User: A phenylalanine on a loop of the Olee1-like protein from birch, Betula pendula, sits in the site facing my antibody Fv. What makes a design better against this surface?

The target is: ESRFFVEGKVYCDNCRTQFVTKLSTYMKGAKVSLECRNREGGTLIYSSDSETDKSGTYRIPVDGDHEEEICEIALKKSSDPDCSEVSKDPFLKKSARISLTKNNGISTPVRLANPLGFMKKKPLPECAKALRELGMNPDDVIQ

The starting design is: VH: QVQLVQSGAEVKKPGASVKVSCKAFGYTFTGYSIHWVRQAPGQGLEWVGWIRLKEGMKNYAQKFQGRVTMTRDTSISTAYMELSRLRSDDTAVYYCARHDGPLSYSDIWGQGTMVTVSS VL: DIQMTQSPSSVSASVGDRVTIACRASESVFSQLNWYQQRPGKAPQLLIYAGAILQSGVPSRFSGSGSGTDFTLTINSLQPEDFATYYCQQAHGARFTFGGGTKLEIK

A model of the two together, with the target as the first chain:
């Protein structure tokens, strides 16, 4: 009876910003995993793998209530070799935290995870203009 | 004892500039962003902008483009916000806040800096 | 830019009451929605992140719900220290936006 659905999108971070821009493209065939770990030891309690559809969306059915666990969607494998970098910097976004419990007042079974992106190896040439339109310096993107 | 300590209150005339500092203690400064948020007397919170402390990437709310500059000095773990061409409606408390990039929230806030703009 | 509409702007309640505060985004922010509490004369404090996850040290009487565009903060069994102003904030994309705030007053 406690069945949730986690939905989210995977994009190519074409400008290496760690957020969606107008130049971001959603990725078909990207692999992700839902991972729930206990809070004390970080032991993996529950996991489920998934793959994005042609719109860049994954949908993961989740059985049971995971109130006492830390649940995250993690990037596993890019479908585009030119856009496959996941930062090794522990302070950069690699996963999306998600709440999977009925005890938090959420009535809908669908939970929308924050979008996650693989980074393009080099920013697209168009990024300089797009970032300046946002009032940003294109030279400051993630190296 | 993780904390952010801001510079003291400022009184400025219209047309002047103000530079507020925000010094970090007790954590790895460059692992985070600093967000600047202001609050005019009796009003709500207004996001001014952010700066990622490692790369220096920054972005400002549209209304502050061209008037605000956010910088940092990583050698002294200090972020700065400078607001130029001050107007009386810039009178506000200015907060800095540590922003966790992976979790996308502001968990540590400075004490606030009152900036008063009056003739 | 994403607009955040917060309602009500103020609410009057008694200790022990249940209070619900709503926040609506003009477009989907997925789960990138935070709730902050601000007591008079103090800096804001994080209560809830990712729509529904309680920050460490926040009492369990606080709960968050929603994803996409519609979010709520619920306070069960109000305590005297809960009389404050509450703000939602979307943290999606390049630019962030606060809701207008909800002032919770003692009746």

Expert: We can compare each variant with the template, meaning the best design so far. All structures and outcomes here are computed predictions, with no experimental check. Numbering runs sequentially along each chain. Antibody residues are marked heavy or light, and unmarked ones belong to the target.

User: Round one is heavy M57Y/light V29Q. What happens?

Expert: Heavy M57 in CDR-H2 rests against T17, M136, D140 and V141, while light V29 in CDR-L1 grazes N114. The pair is predicted to be severely damaging. No reliable bound arrangement emerges, so contacts cannot explain the loss or assign it to either edit.

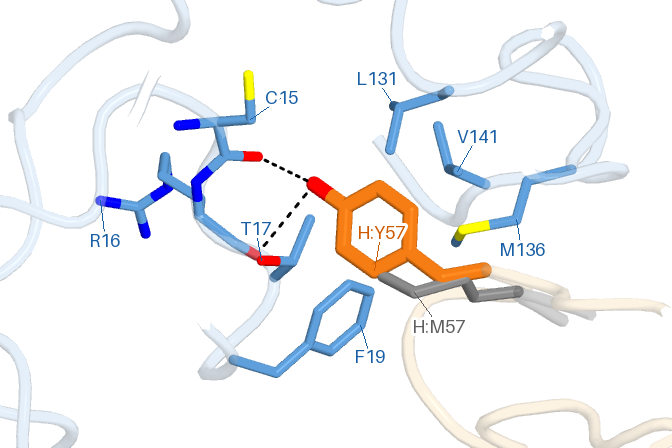
Heavy M57Y near T17, M136 and V141, with the old side chain gray, the new one orange and target residues blue. The close-ups each come from a single predicted structure, whose polar contacts are dashed; only those that persist from model to model count as bonds in the text.

User: What about heavy E55N/P102A?

Expert: Heavy E55 in CDR-H2 touches I142, and heavy P102 in CDR-H3 meets F91 and K93. Predicted affinity rises slightly, and this becomes the template. The asparagine hydrogen-bonds to the D140 backbone, and the alanine forms a backbone-to-backbone bond with S95. Removing a charge near D140 could help, as could freeing the amide that proline ties up.

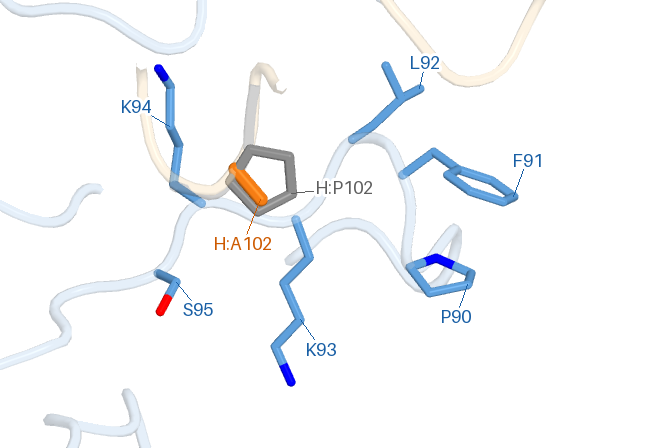
Heavy P102A beside the target stretch from P90 to S95.

User: And light Q32L?

Expert: Light Q32 in CDR-L1 lies against N114 and bonds to it through its own backbone. The edit is expected to help a little and is carried forward. Leucine keeps both interactions, and light H92 gains contact with V20. The glutamine's polar tip seems unnecessary here.

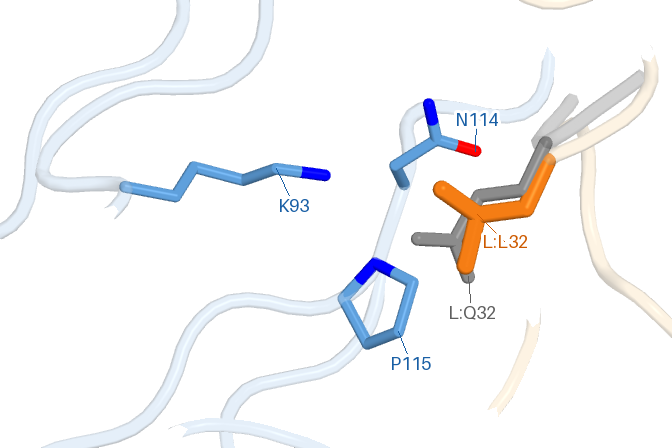
Light Q32L with K93, N114 and P115.

User: How does light F30Y fare?

Expert: Light F30 in CDR-L1 covers K9, L112 and P115. Tyrosine is predicted to be tolerated, with no gain, so the template stays. The ring still meets L112 and P115 and adds a hydrogen bond to Y26, which may only repay the cost of taking the hydroxyl out of water.

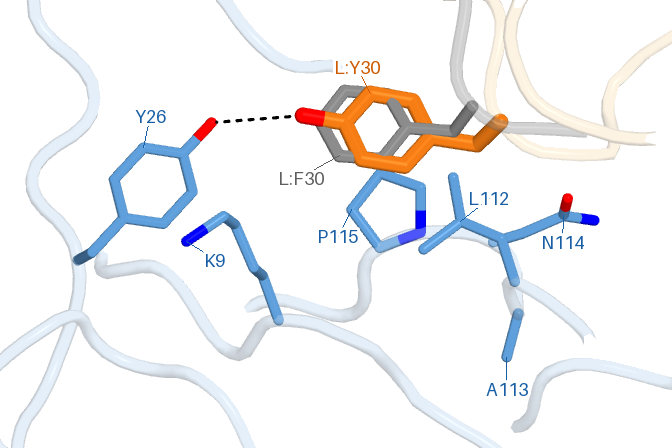
Light F30Y among K9, Y26, L112 and P115.

User: What does heavy R52L do?

Expert: Heavy R52 in CDR-H2 bonds to the T17 backbone and leans on F91. Predicted affinity falls, and the edit is dropped. Leucine touches L92 instead, and heavy W50 loses F19. A short aliphatic side chain probably cannot both cover F91 and reach a polar partner.

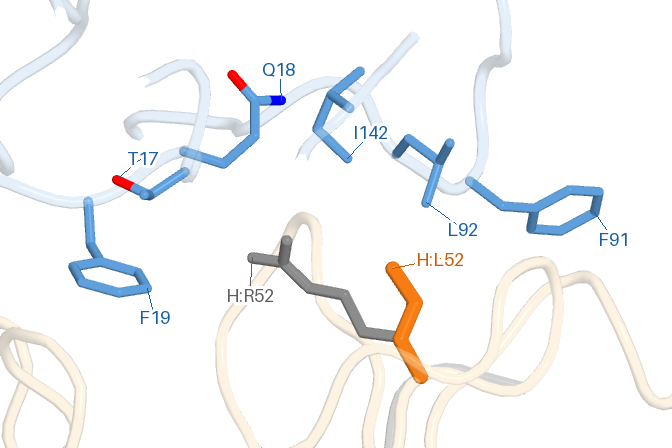
Heavy R52L with T17, F19, F91 and L92.

User: Suppose the edits are heavy N59K/light I53L.

Expert: Heavy N59 in CDR-H2 touches M136, and light I53 in CDR-L2 lies along R97, I98 and S99. The predicted effect is probably negative, so neither is kept. Lysine retains M136 and bonds to the L134 backbone, but leucine misses I98, and light Y49 stops packing against R97. Looser packing there may be the cost, though either edit could be responsible.

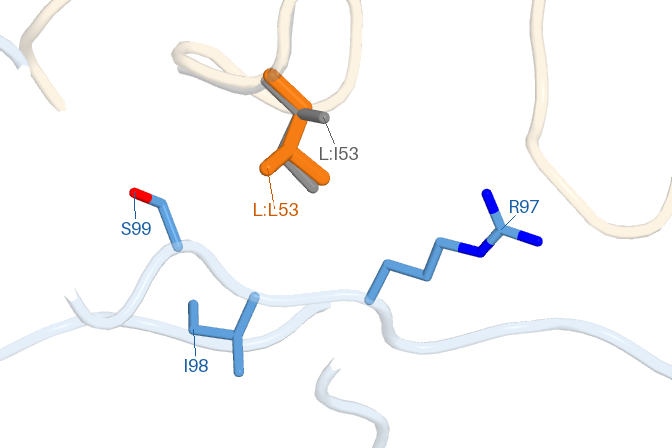
Light I53L alongside R97, I98 and S99.

User: What about heavy M57W?

Expert: In this template the methionine meets M136, D140 and V141. Predicted affinity is about unchanged, and methionine stays. Tryptophan keeps those partners, adds T17 and F19, and bonds to the N137 backbone. There appears to be room for a large ring, but losses elsewhere, including heavy L103 against R97, may offset the gains.

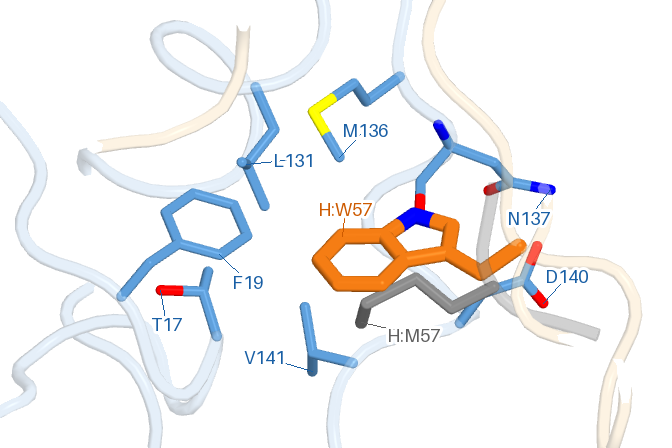
Heavy M57W amid T17, F19, M136, N137, D140 and V141.

User: And heavy A102P, restoring the proline?

Expert: Heavy A102 only brushes F91, L92, K93 and S95. The reversal is predicted to impair binding, so alanine remains. Proline touches L92, while heavy L103 loses R97 and heavy S104 loses its bond to K93. Its rigid ring may hold CDR-H3 in a less suitable shape, which suggests that alanine contributes to the gain in round two.

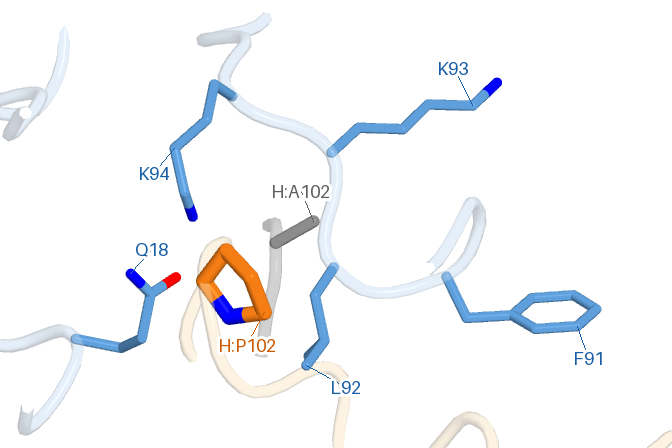
Heavy A102P near F91, L92 and K93, with the old binder laid onto the new pose.

User: What follows from light A94Y?

Expert: Light A94 in CDR-L3 sits against F19 and L134. Tyrosine is expected to hurt and is left out. It reaches the same partners, but heavy W50 loses F19, so the added bulk may disturb how the two chains share this patch.

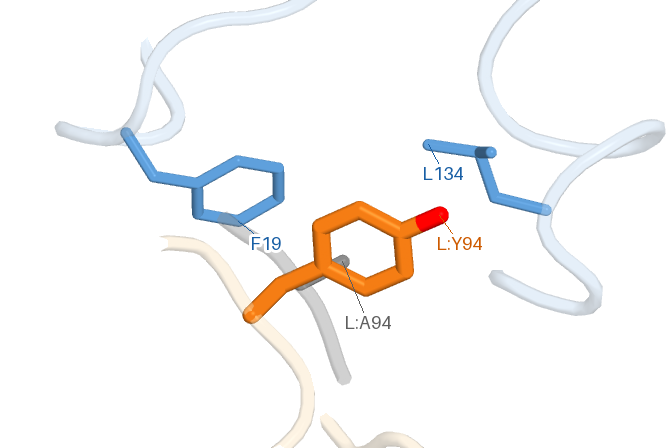
Light A94Y next to F19 and L134.

User: How about heavy R52Y?

Expert: This again replaces the arginine that contacts F91 and the T17 backbone. The predicted effect is neutral, leaving the template as it is. Tyrosine covers F91 and L92 and hydrogen-bonds to D89. Unlike leucine, it combines F91 contact with a polar bond, which may be why it can stand in for arginine.

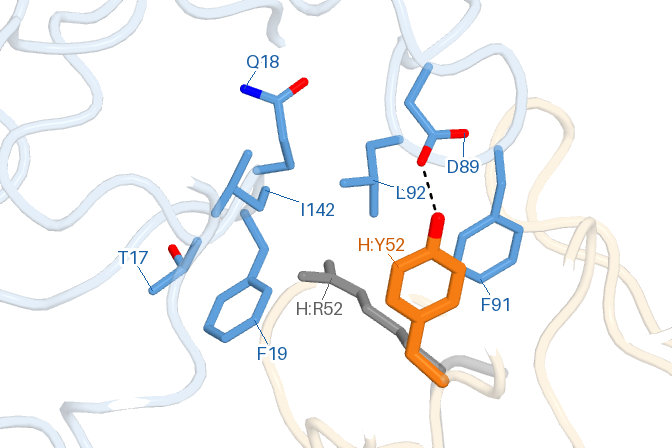
Heavy R52Y with T17, D89, F91 and L92.

User: What happens with heavy W50S?

Expert: Heavy W50 in CDR-H2 presses against F19 and M136. Serine is predicted to be tolerated, though it is not adopted. It makes no lasting target contact, while heavy G101 and heavy A102 gain backbone bonds to K94 and S95. Those may compensate, or the tryptophan may contribute less than its size suggests.

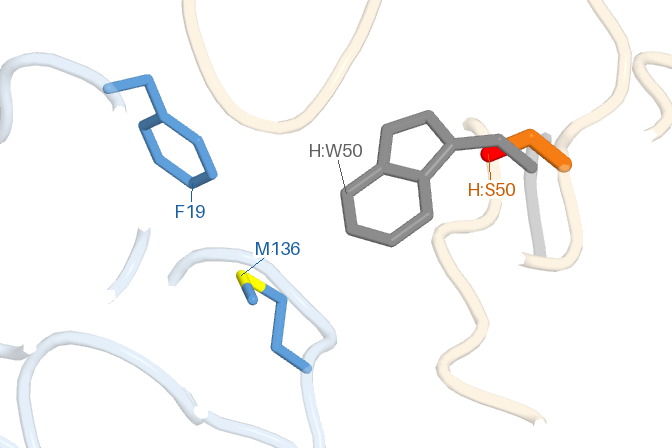
Heavy W50S with F19 and M136.

User: And light H92I?

Expert: Light H92 in CDR-L3 touches V20. Predicted affinity falls sharply, so histidine stays. Isoleucine meets P115 instead, light Y49 and light I53 lose packing against R97 and I98, and heavy S104 loses its K93 bond. A branched, nonpolar side chain may fit poorly where a flat, polar ring sits, but the contacts do not explain so large a loss.

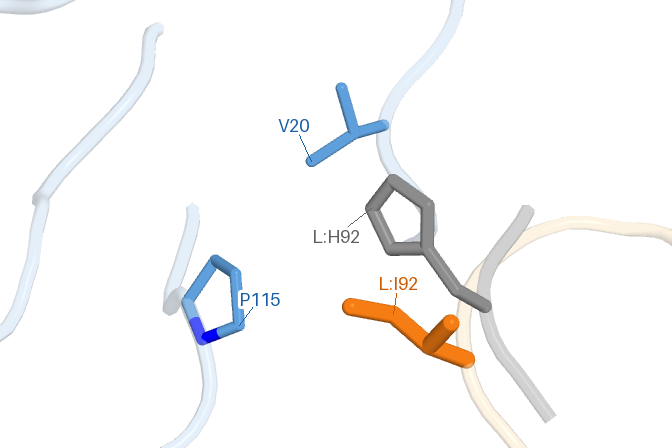
Light H92I with V20 and P115.

User: What does heavy G101K do?

Expert: Heavy G101 in CDR-H3 has only glancing contact with F91 and K93. Lysine is expected neither to help nor to hurt, and is not kept. It lies against L92, and its backbone bonds to K94. That bond also appears in variants with glycine, so the side chain seems to add little.

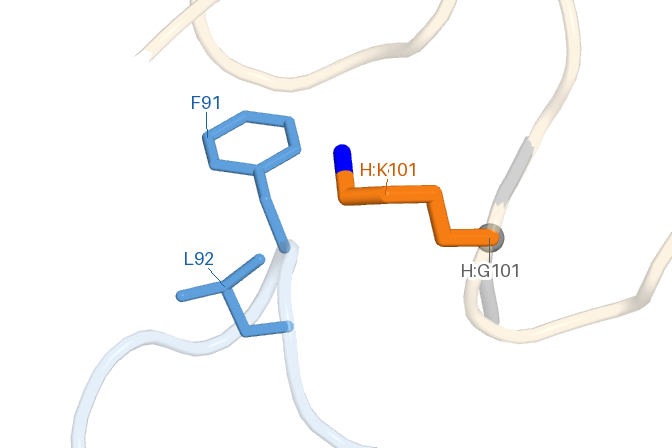
Heavy G101K beside F91 and L92.

User: How does heavy K54D fare?

Expert: Heavy K54 in CDR-H2 forms a salt bridge with D89 and touches F91. The edit is predicted to be damaging and is set aside. Aspartate keeps the F91 contact but puts a negative charge beside D89. Repulsion probably replaces attraction, and a new bridge from heavy R52 to D89 apparently does not make up for it.

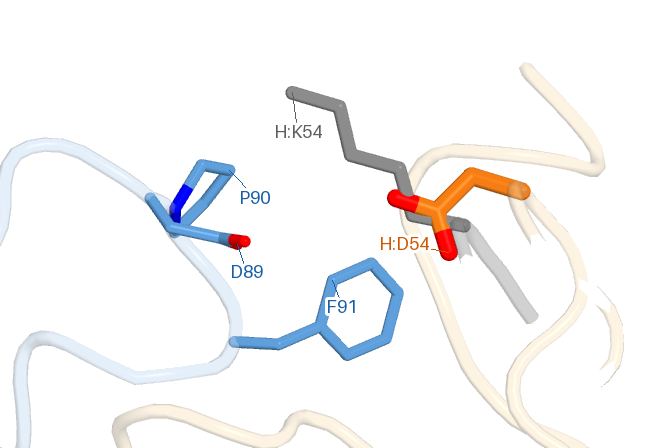
Heavy K54D near D89, P90 and F91.

User: What about light A94I?

Expert: This is the alanine against F19 and L134 again. The predicted effect is negative, and the template holds. Isoleucine keeps both and adds M136, yet heavy W50 loses F19, as it does with tyrosine here. Since that tryptophan is replaceable, general crowding seems a better explanation than the one lost contact.

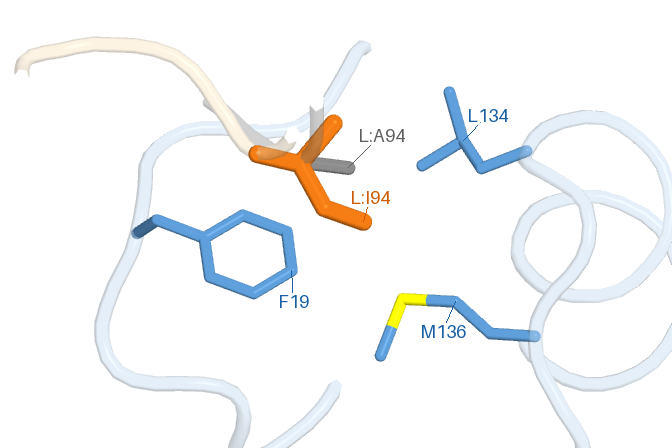
Light A94I with F19, L134 and M136.

User: And light S31N?

Expert: Light S31 in CDR-L1 bonds to the L112 backbone, and its own backbone bonds to N114. Asparagine is predicted to improve binding and joins the template. It bonds to the backbones of R97 and N114 and nestles against L112 and A113, although light L32 loses its bond to N114. The longer amide probably helps by bridging two stretches of the target.

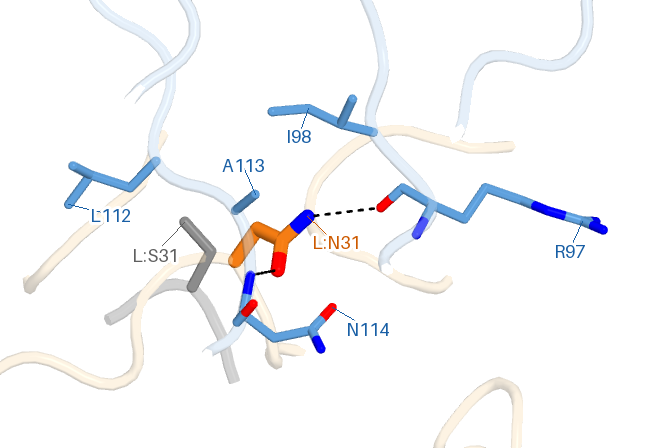
Light S31N among R97, L112, A113 and N114.

User: What comes of heavy M57Y/light I53T?

Expert: Heavy M57 contacts T17, M136, D140 and V141, and light I53 rests on R97 and I98. The pair is expected to hurt badly and is discarded. The complex is too uncertain to read contacts from. Heavy M57Y is shared with round one, making it a suspect, but it never appears alone, and the tolerated tryptophan argues against size as the cause.

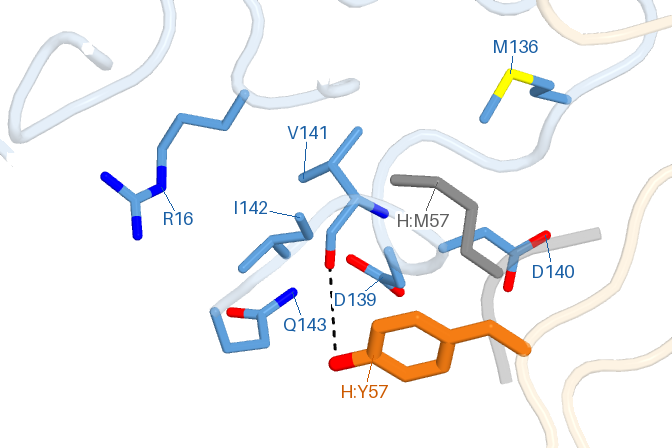
Heavy M57Y near R16, M136, D140 and V141.

User: How about heavy N59F/light N31A?

Expert: Heavy N59 touches M136, while light N31 links the R97 and N114 backbones and contacts L112 and A113. Predicted affinity falls steeply, and neither edit is kept. Phenylalanine spreads over F19, L134 and M136, and heavy W50 loses M136. Alanine offers only a bond from its backbone to N114. Losing the asparagine bridge is a plausible cause, but crowding by phenylalanine could also contribute.

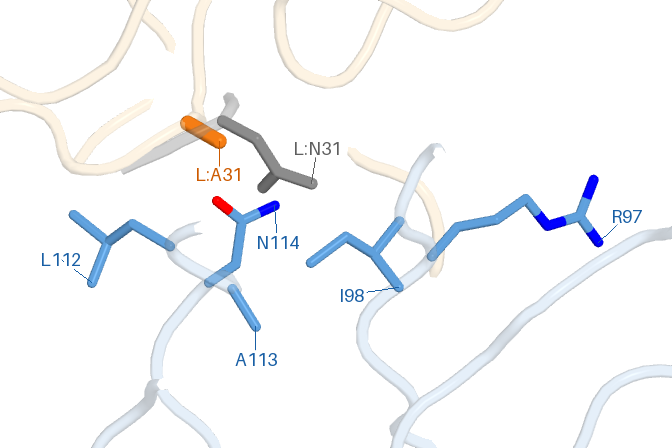
Light N31A with R97, L112, A113 and N114.

User: Which design is best overall?

Expert: It carries heavy E55N/P102A and light S31N/Q32L. Together they are predicted to be strongly advantageous over the start, and the interface is modelled with confidence.

Its sequence is: VH: QVQLVQSGAEVKKPGASVKVSCKAFGYTFTGYSIHWVRQAPGQGLEWVGWIRLKNGMKNYAQKFQGRVTMTRDTSISTAYMELSRLRSDDTAVYYCARHDGALSYSDIWGQGTMVTVSS VL: DIQMTQSPSSVSASVGDRVTIACRASESVFNLLNWYQQRPGKAPQLLIYAGAILQSGVPSRFSGSGSGTDFTLTINSLQPEDFATYYCQQAHGARFTFGGGTKLEIK

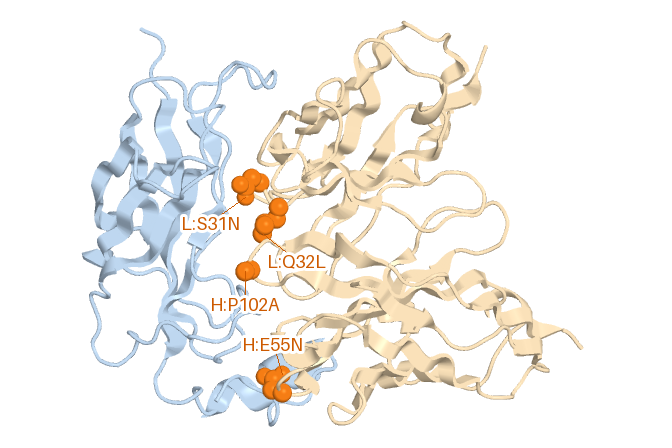
The whole final complex, with the target pale blue, the binder pale orange and side chains that differ from the start as orange spheres.

User: So what does this target want from a binder?

Expert: The predictions favor hydrogen bonds to its exposed backbone, surrounded by close packing. The clearest case is asparagine at light 31, bridging R97 and N114. Around it, they favor an aromatic ring at light 30 over L112 and P115, leucine at light 32 by a small margin, histidine at light 92, and a small residue at light 94 against F19. Light Y49, light I53 and heavy L103 cover R97, though none is changed alone.

On the heavy chain, they favor lysine at 54 opposite D89, arginine or tyrosine at 52 to cover F91 while making a polar bond, and alanine over proline at 102. Heavy N55 bonds to the D140 backbone, but its separate value is unknown. Methionine or tryptophan suits heavy 57 beside M136, while heavy 50 accepts serine and heavy 101 accepts lysine.

They disfavor a negative charge at heavy 54, leucine at heavy 52, isoleucine at light 92 and bulk at light 94. Tyrosine at heavy 57 and replacements at heavy 59 or light 53 deserve caution, although that evidence comes only from paired edits. Touching more of this target does not by itself raise predicted affinity.